Substitutions in a minibinder against a DUF6922 protein

The target is a DUF6922 domain-containing protein from Candidatus Wildermuthbacteria.

Target sequence: MENLHTSNVPGWFQKFYWWGDSSRIDAERDKKIIIVQLINHGAWGHWEWLLQTYKKENLKKIIQEIPASEFRAGALKLISLLLGIKQMKYASRSDYIKAKRNSQKAAGSA

Starting binder sequence: MSLEEYEGLLGLIESRAEASKKQVREDYRAGKITKKEALAKLKHYDDKAEEVKEILLAEFEKDN

Predicted structure:
């Protein structure tokens, strides 16, 4: 009896996910990993897949939450022009981590 | 944007188009798509690259 969830991420993603098994990747759960890898290393077809999968407005929102340092600078600039992203929320992982820790403290204090 | 940044982004656009077209040619050689499908995809990626270059040029002209 099979309980395995079928991956909703195409098999070609395996070459972008060299450290793991892409058949276990879920498009919603692991969206930040997928988006970073495809923006940095994908061709136009992969960028088209991102738009189809996450939709333009949602994709823009997700990208803005990812630390800018996760992206190659040119790739980030180009996708930002295409999606109308004017500012990233976090410059680095360190900034992201500090912001999330501060947000958790504020929510816990309230 | 600077002229240097603009020229770098043009290079990126071309590189992504070349990577896409290379994959199309490989798919055709492997029998995964027909010649007609391959030619249509090659045109699509050339058209996409031209569209993105127009967007980039418009952005460059705002600052220059």
């Amino acid at each position: 009896m099979e309980n395995l969830h079928t991956s909703n991420v195409p098999g070609w993603f395996q070459k972008f996910y060299w450290w793991g098994d892409s058949s276990r990747i879920d498009a919603e759960r692991d969206k930040k990993i997928i988006i970073v890898q495809l923006i940095n290393h994908g061709a136009w077809g992969h960028w088209e897949w991102l738009l189809q999968t996450y939709k333009k407005e949602n994709l823009k929102k997700i990208i803005q939450e990812i630390p800018a340092s996760e992206f190659r600078a040119g790739a980030l600039k180009l996708i930002s022009l295409l999606l109308g992203i004017k500012q990233m929320k976090y410059a680095s992982r360190s900034d992201y981590i500090k912001a999330k820790r501060n947000s958790q403290k504020a929510a816990g204090s309230a | 944007m600077s002229l240097e940044e603009y020229e770098g982004l043009l290079g990126l656009i071309e590189s992504r188009a070349e990577a896409s077209k290379k994959q199309v040619r490989e798919d055709y050689r492997a029998g995964k798509i027909t010649k007609k499908e391959a030619l249509a995809k090659l045109k699509h990626y050339d058209d996409k690259a031209e569209e993105v270059k127009e967007i980039l040029l418009a952005e460059f002209e705002k600052d220059n």

All structures and binding effects here are model predictions, and experiments might show something different.

The starting binder is the first template, the design against which mutants are compared. What happens with asparagine in place of Leu9 and methionine in place of Ser20, both in its first helix?

Prediction: The predicted effect is strongly negative. In the template, Leu9 packs against target Gly74 and Lys77, and Ser20 hydrogen-bonds to the backbone of target Trp44. The mutant cannot be placed reliably. Losing either the nonpolar packing or the hydroxyl could be responsible.

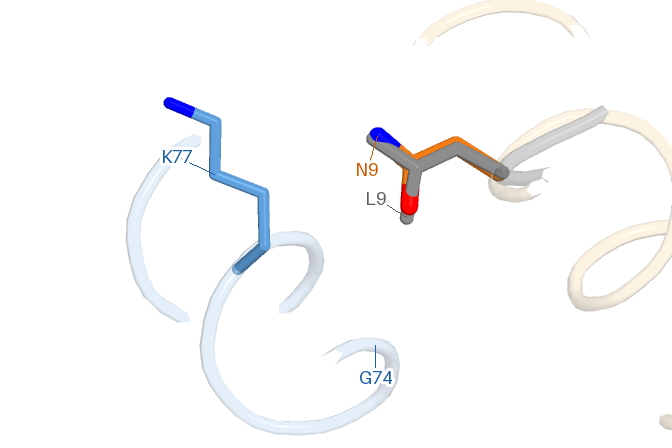
Asparagine in place of Leu9, overlaid on the template's pose near target Gly74 and Lys77, with the old side chain gray, the new one orange and target residues blue. Here and below, any dashes link polar atoms that lie close in one sampled model; the text goes by what most predictions agree on, which may be fewer bonds.

What does arginine in place of His44, in the binder's second helix, do?

Prediction: Predicted binding is about the same. Histidine packs against and hydrogen-bonds to target Glu48, whereas arginine forms a salt bridge with it. Binder Ser20 also gains packing against target Trp44. Either polar partner seems to suit the glutamate, and the template keeps histidine.

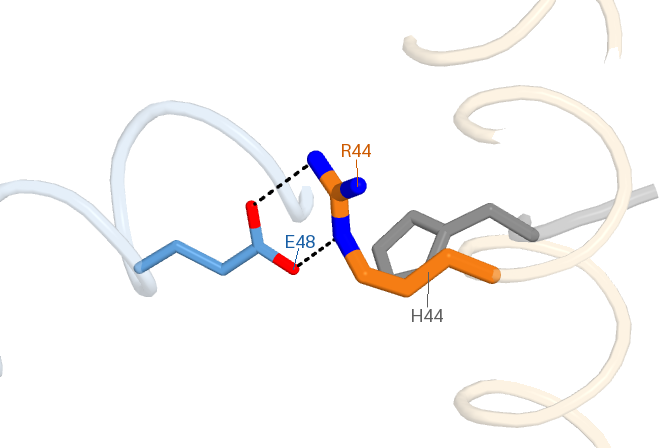
Arginine in place of His44, with target Glu48.

How does histidine in place of the neighboring Tyr45 fare?

Prediction: It is predicted to diminish binding. Tyrosine packs against target Trp44, while the mutant's pose is uncertain. A smaller, more polar ring may cover the tryptophan less well.

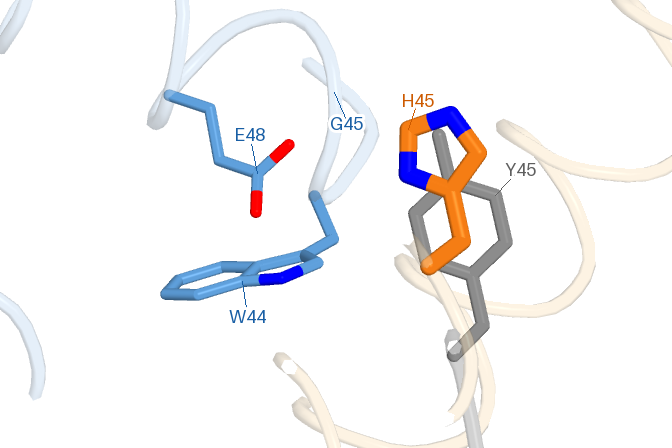
Histidine in place of Tyr45, with target Trp44, Gly45 and Glu48.

What about phenylalanine in place of Tyr45 together with arginine in place of Leu56, farther along the second helix?

Prediction: Predicted binding is weaker, and no dependable pose emerges. Phenylalanine retains the ring that meets target Trp44 but lacks the hydroxyl. Arginine brings a charge where leucine grazes the nonpolar target Leu81. Their effects cannot be separated.

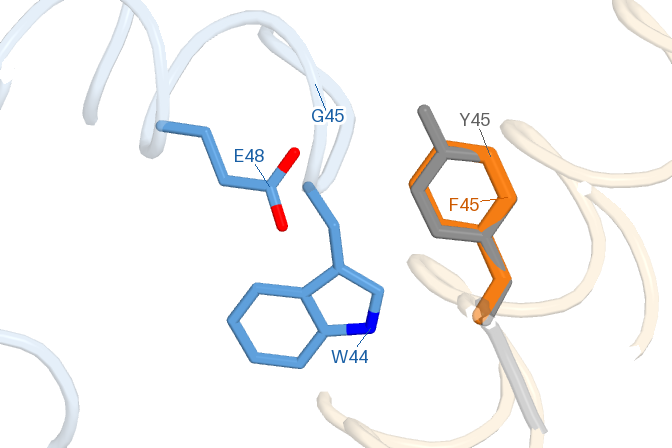
Phenylalanine in place of Tyr45, overlaid on the template's pose near target Trp44, Gly45 and Glu48.

What follows from histidine in place of Leu12 in the first helix and asparagine in place of Ile55 in the second?

Prediction: The pair is predicted to diminish binding sharply. Leu12 rests on target Gly74 and Leu78, and Ile55 lightly brushes target Leu82. The mutant's position is unresolved, but both substitutions put polar groups by a hydrophobic surface, which may explain the loss.

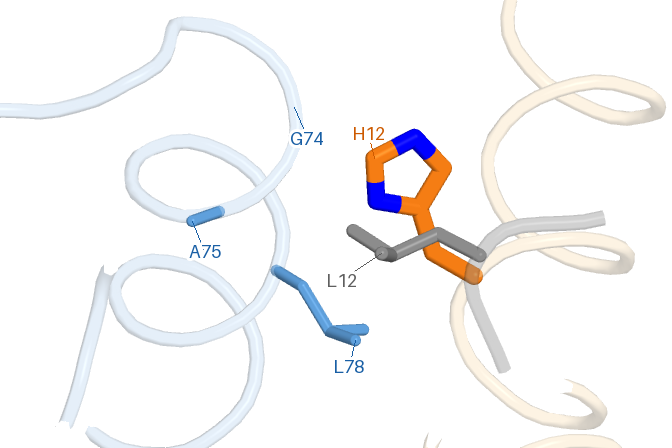
Histidine in place of Leu12, with target Gly74, Ala75 and Leu78.

Does asparagine in place of Glu5, early in the first helix, matter?

Prediction: The predicted effect is negative, with an uncertain pose. Glu5 makes only glancing contact with target Lys77. Removing a negative charge near that lysine might cost some attraction, though so faint a contact explains little.

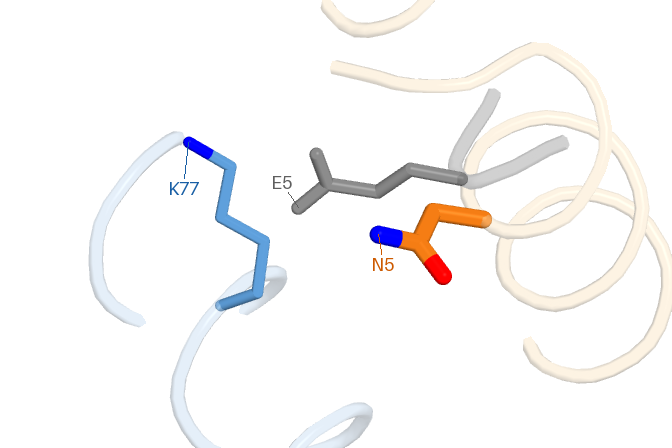
Asparagine in place of Glu5, with target Lys77.

What is the effect of asparagine in place of Arg16, in the middle of the first helix?

Prediction: There is little change in predicted binding, and the template stands. Arginine hydrogen-bonds to the backbone of target Ile39, Asn40 and Gly42, and packs against Gly42, Trp44 and Trp47. The shorter asparagine simply packs against target Ala43 and Trp44. Arginine's extensive bonding apparently brings little net advantage.

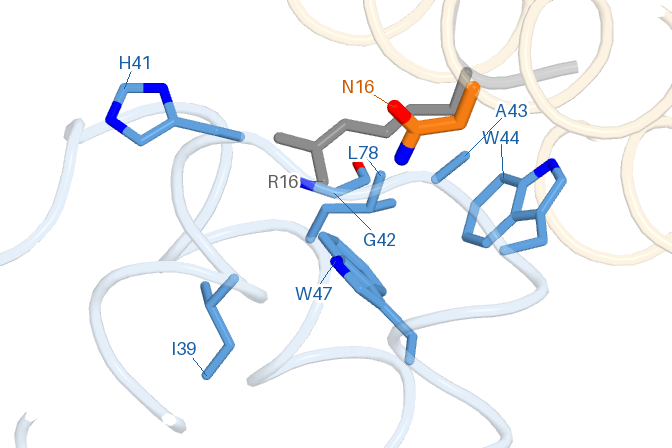
Asparagine in place of Arg16, with target residues including Ile39, Gly42, Ala43, Trp44 and Trp47.

How does the binder respond to methionine in place of Leu56?

Prediction: Predicted binding is weaker. Leucine scarcely reaches target Leu81, and the mutant has no trustworthy pose. Since methionine is also nonpolar, leucine's branched shape may matter, but the contacts do not show why.

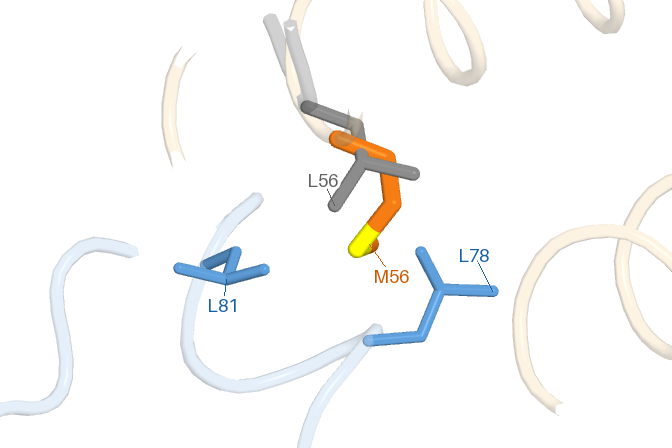
Methionine in place of Leu56, with target Leu78 and Leu81.

And phenylalanine in place of Met1, at the binder's amino terminus?

Prediction: This is predicted to diminish binding. Methionine only skims target Lys77 and Leu81. With the rigid aromatic ring, the binder's placement becomes doubtful, a result those slight contacts leave unexplained.

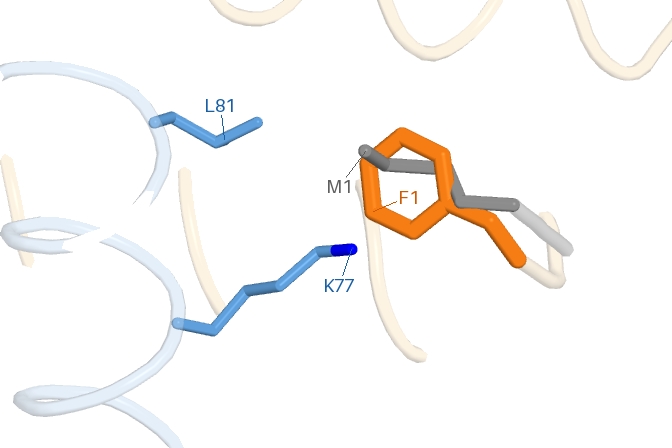
Phenylalanine in place of Met1, with target Lys77 and Leu81.

What happens with aspartate in place of Glu5?

Prediction: The predicted effect is roughly neutral, so glutamate stays. The shorter side chain gives up the faint contact with target Lys77 and finds no lasting replacement. Since aspartate is tolerated and asparagine is not, negative charge may count for more here than direct contact.

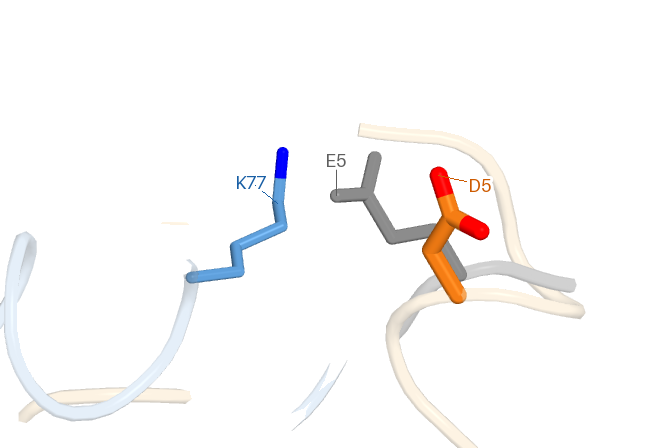
Aspartate in place of Glu5, with target Lys77.

How does threonine in place of Ile13, in the first helix, compare with the template?

Prediction: Predicted binding is essentially unchanged. Isoleucine packs against target Trp44 and Leu78, while the smaller threonine reaches only Trp44. The leucine contact seems dispensable at this position, though the template retains isoleucine.

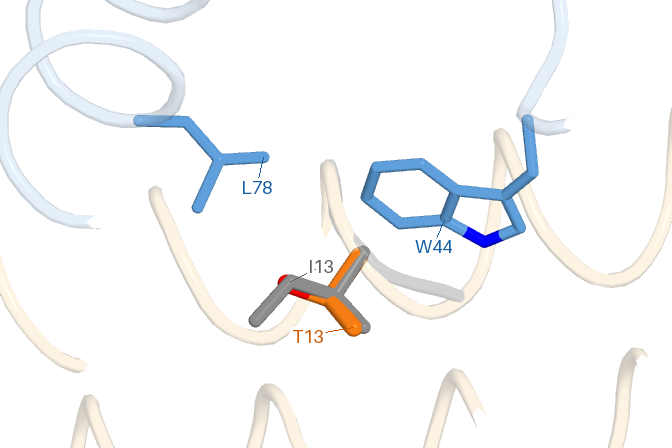
Threonine in place of Ile13, with target Trp44 and Leu78.

What comes of tyrosine in place of Ser20 combined with arginine in place of Tyr45?

Prediction: Predicted binding is much weaker, with no reliable pose. Both original residues meet target Trp44, serine at its backbone and tyrosine through packing. A bulky ring at position 20 may crowd the site, and arginine may substitute poorly for an aromatic partner. Neither substitution is isolated here.

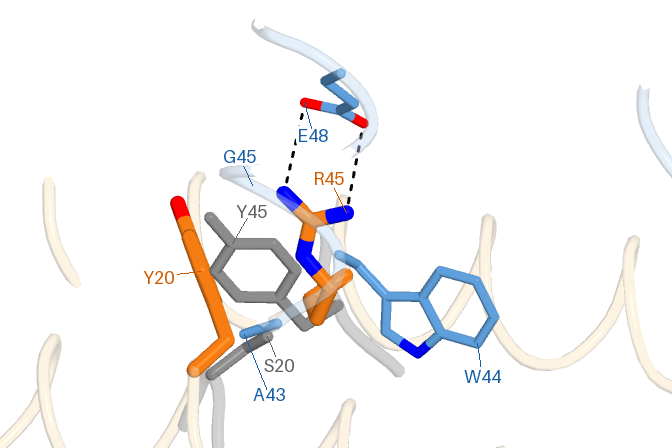
Tyrosine in place of Ser20 and arginine in place of Tyr45, with target Ala43, Trp44, Gly45 and Glu48.

What does tyrosine in place of Leu56 do?

Prediction: The predicted effect is strongly negative. Leucine's light contact with target Leu81 gives way to an unsettled pose. Together with the methionine and arginine mutants, this suggests that longer or bulkier side chains fit poorly, whether against the target or within the binder.

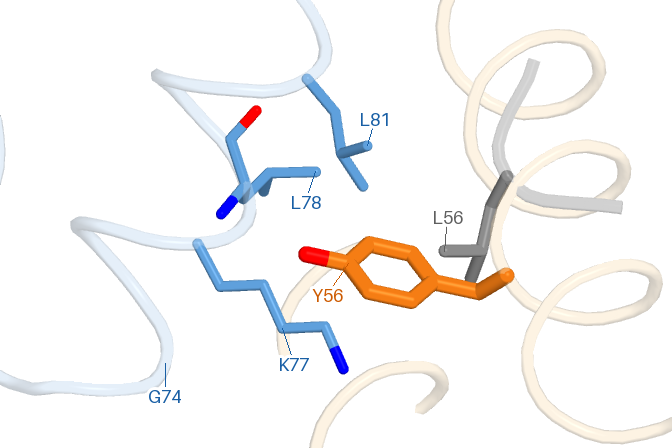
Tyrosine in place of Leu56, with target Gly74, Lys77, Leu78 and Leu81.

What about glutamate in place of Leu9 along with alanine in place of Arg16?

Prediction: The combination is predicted to diminish binding, and its pose is unclear. Glutamate puts a charge where leucine packs against target Gly74 and Lys77. Alanine lacks arginine's reach toward the target's Gly42 loop and tryptophans. Since asparagine is tolerated at position 16, losing Leu9 is a plausible cause, but alanine may also contribute.

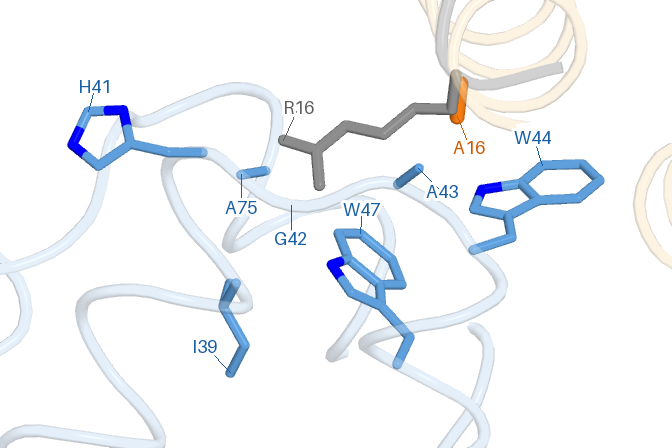
Alanine in place of Arg16, with target residues including Ile39, Gly42, Trp44 and Trp47.

How does lysine in place of Arg16 fare?

Prediction: It is predicted to boost binding greatly, and this mutant becomes the template. Lysine keeps the hydrogen bond to the backbone of target Gly42 and the packing against Trp44 and Trp47, while dropping arginine's bonds to Ile39 and Asn40. Its slim chain may fit beside the tryptophans more easily than arginine's broad tip, while reaching a backbone partner that asparagine misses. The contacts alone do not explain the size of the gain.

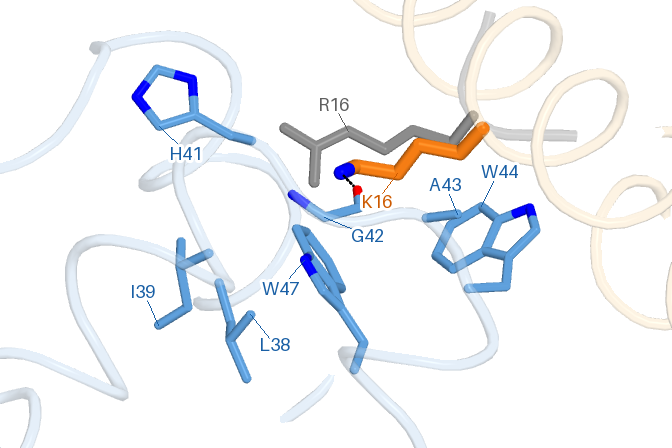
Lysine in place of Arg16, with target residues including Gly42, Ala43, Trp44 and Trp47.

With Lys16 carried forward, what happens with aspartate in place of Ser20 and leucine in place of Lys32, in the loop between the binder's helices?

Prediction: Predicted binding is much stronger, and both substitutions are kept. In the template, serine packs against target Trp44 and hydrogen-bonds to its backbone. Aspartate does the same, adding a backbone bond to target Gly45 and packing against Ala43. These residues lie where a target helix begins, and exposed backbone amides there would suit a carboxylate. The backbone of binder Ile13 also gains a hydrogen bond to target Trp44, and binder Lys16 now packs against Ala43. Neither residue at position 32 touches the target consistently, so aspartate is the likelier cause, although it is not tested alone.

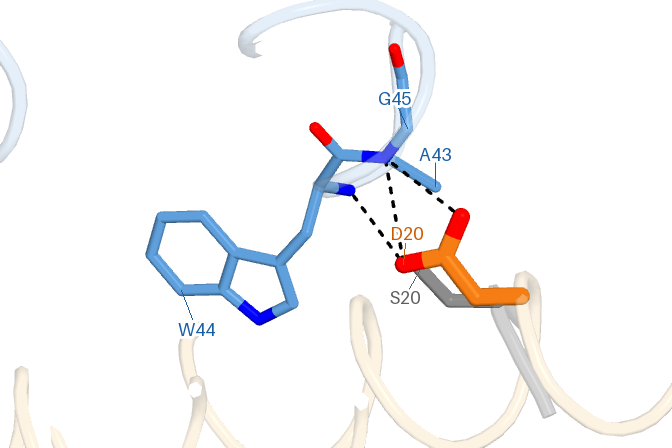
Aspartate in place of Ser20, with target Ala43, Trp44 and Gly45.

The best design overall carries Lys16, Asp20 and Leu32. Its predicted binding is much stronger than that of the starting binder, and its interface is modelled with confidence.

Final binder sequence: MSLEEYEGLLGLIESKAEADKKQVREDYRAGLITKKEALAKLKHYDDKAEEVKEILLAEFEKDN

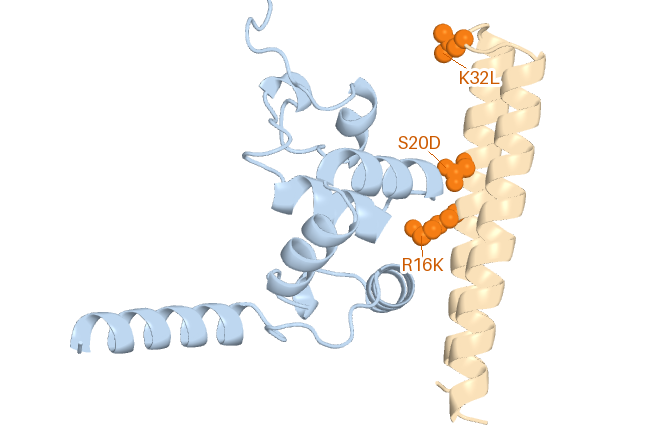
The final complex, with the target pale blue, the binder pale orange and the side chains that differ from the start as orange spheres.

The predictions favor a binder that surrounds target Trp44, here with Ile13, Lys16, Asp20, Tyr45, Lys48 and Val52. Lysine is the preferred residue tested at position 16, bonding to the target's Gly42 backbone and lying against its tryptophans. Position 20 appears to suit a short hydrogen-bond acceptor, with aspartate the best-supported choice. Tyrosine is favored at 45, while position 13 accepts isoleucine or threonine, and position 44 accepts histidine or arginine opposite target Glu48.

Along the target helix bearing Gly74, Lys77, Leu78, Leu81 and Leu82, the predictions favor mostly nonpolar packing from binder Leu9, Leu12 and Val52, with Glu59 resting against Leu81. They also favor keeping Met1, Leu56 and an acidic residue at position 5, despite their slight contacts. They disfavor longer or bulkier residues at 56 and histidine at 45. Polar residues at 9, 12 and 55 and large ones at 20 also look best avoided, though that evidence comes only from paired substitutions.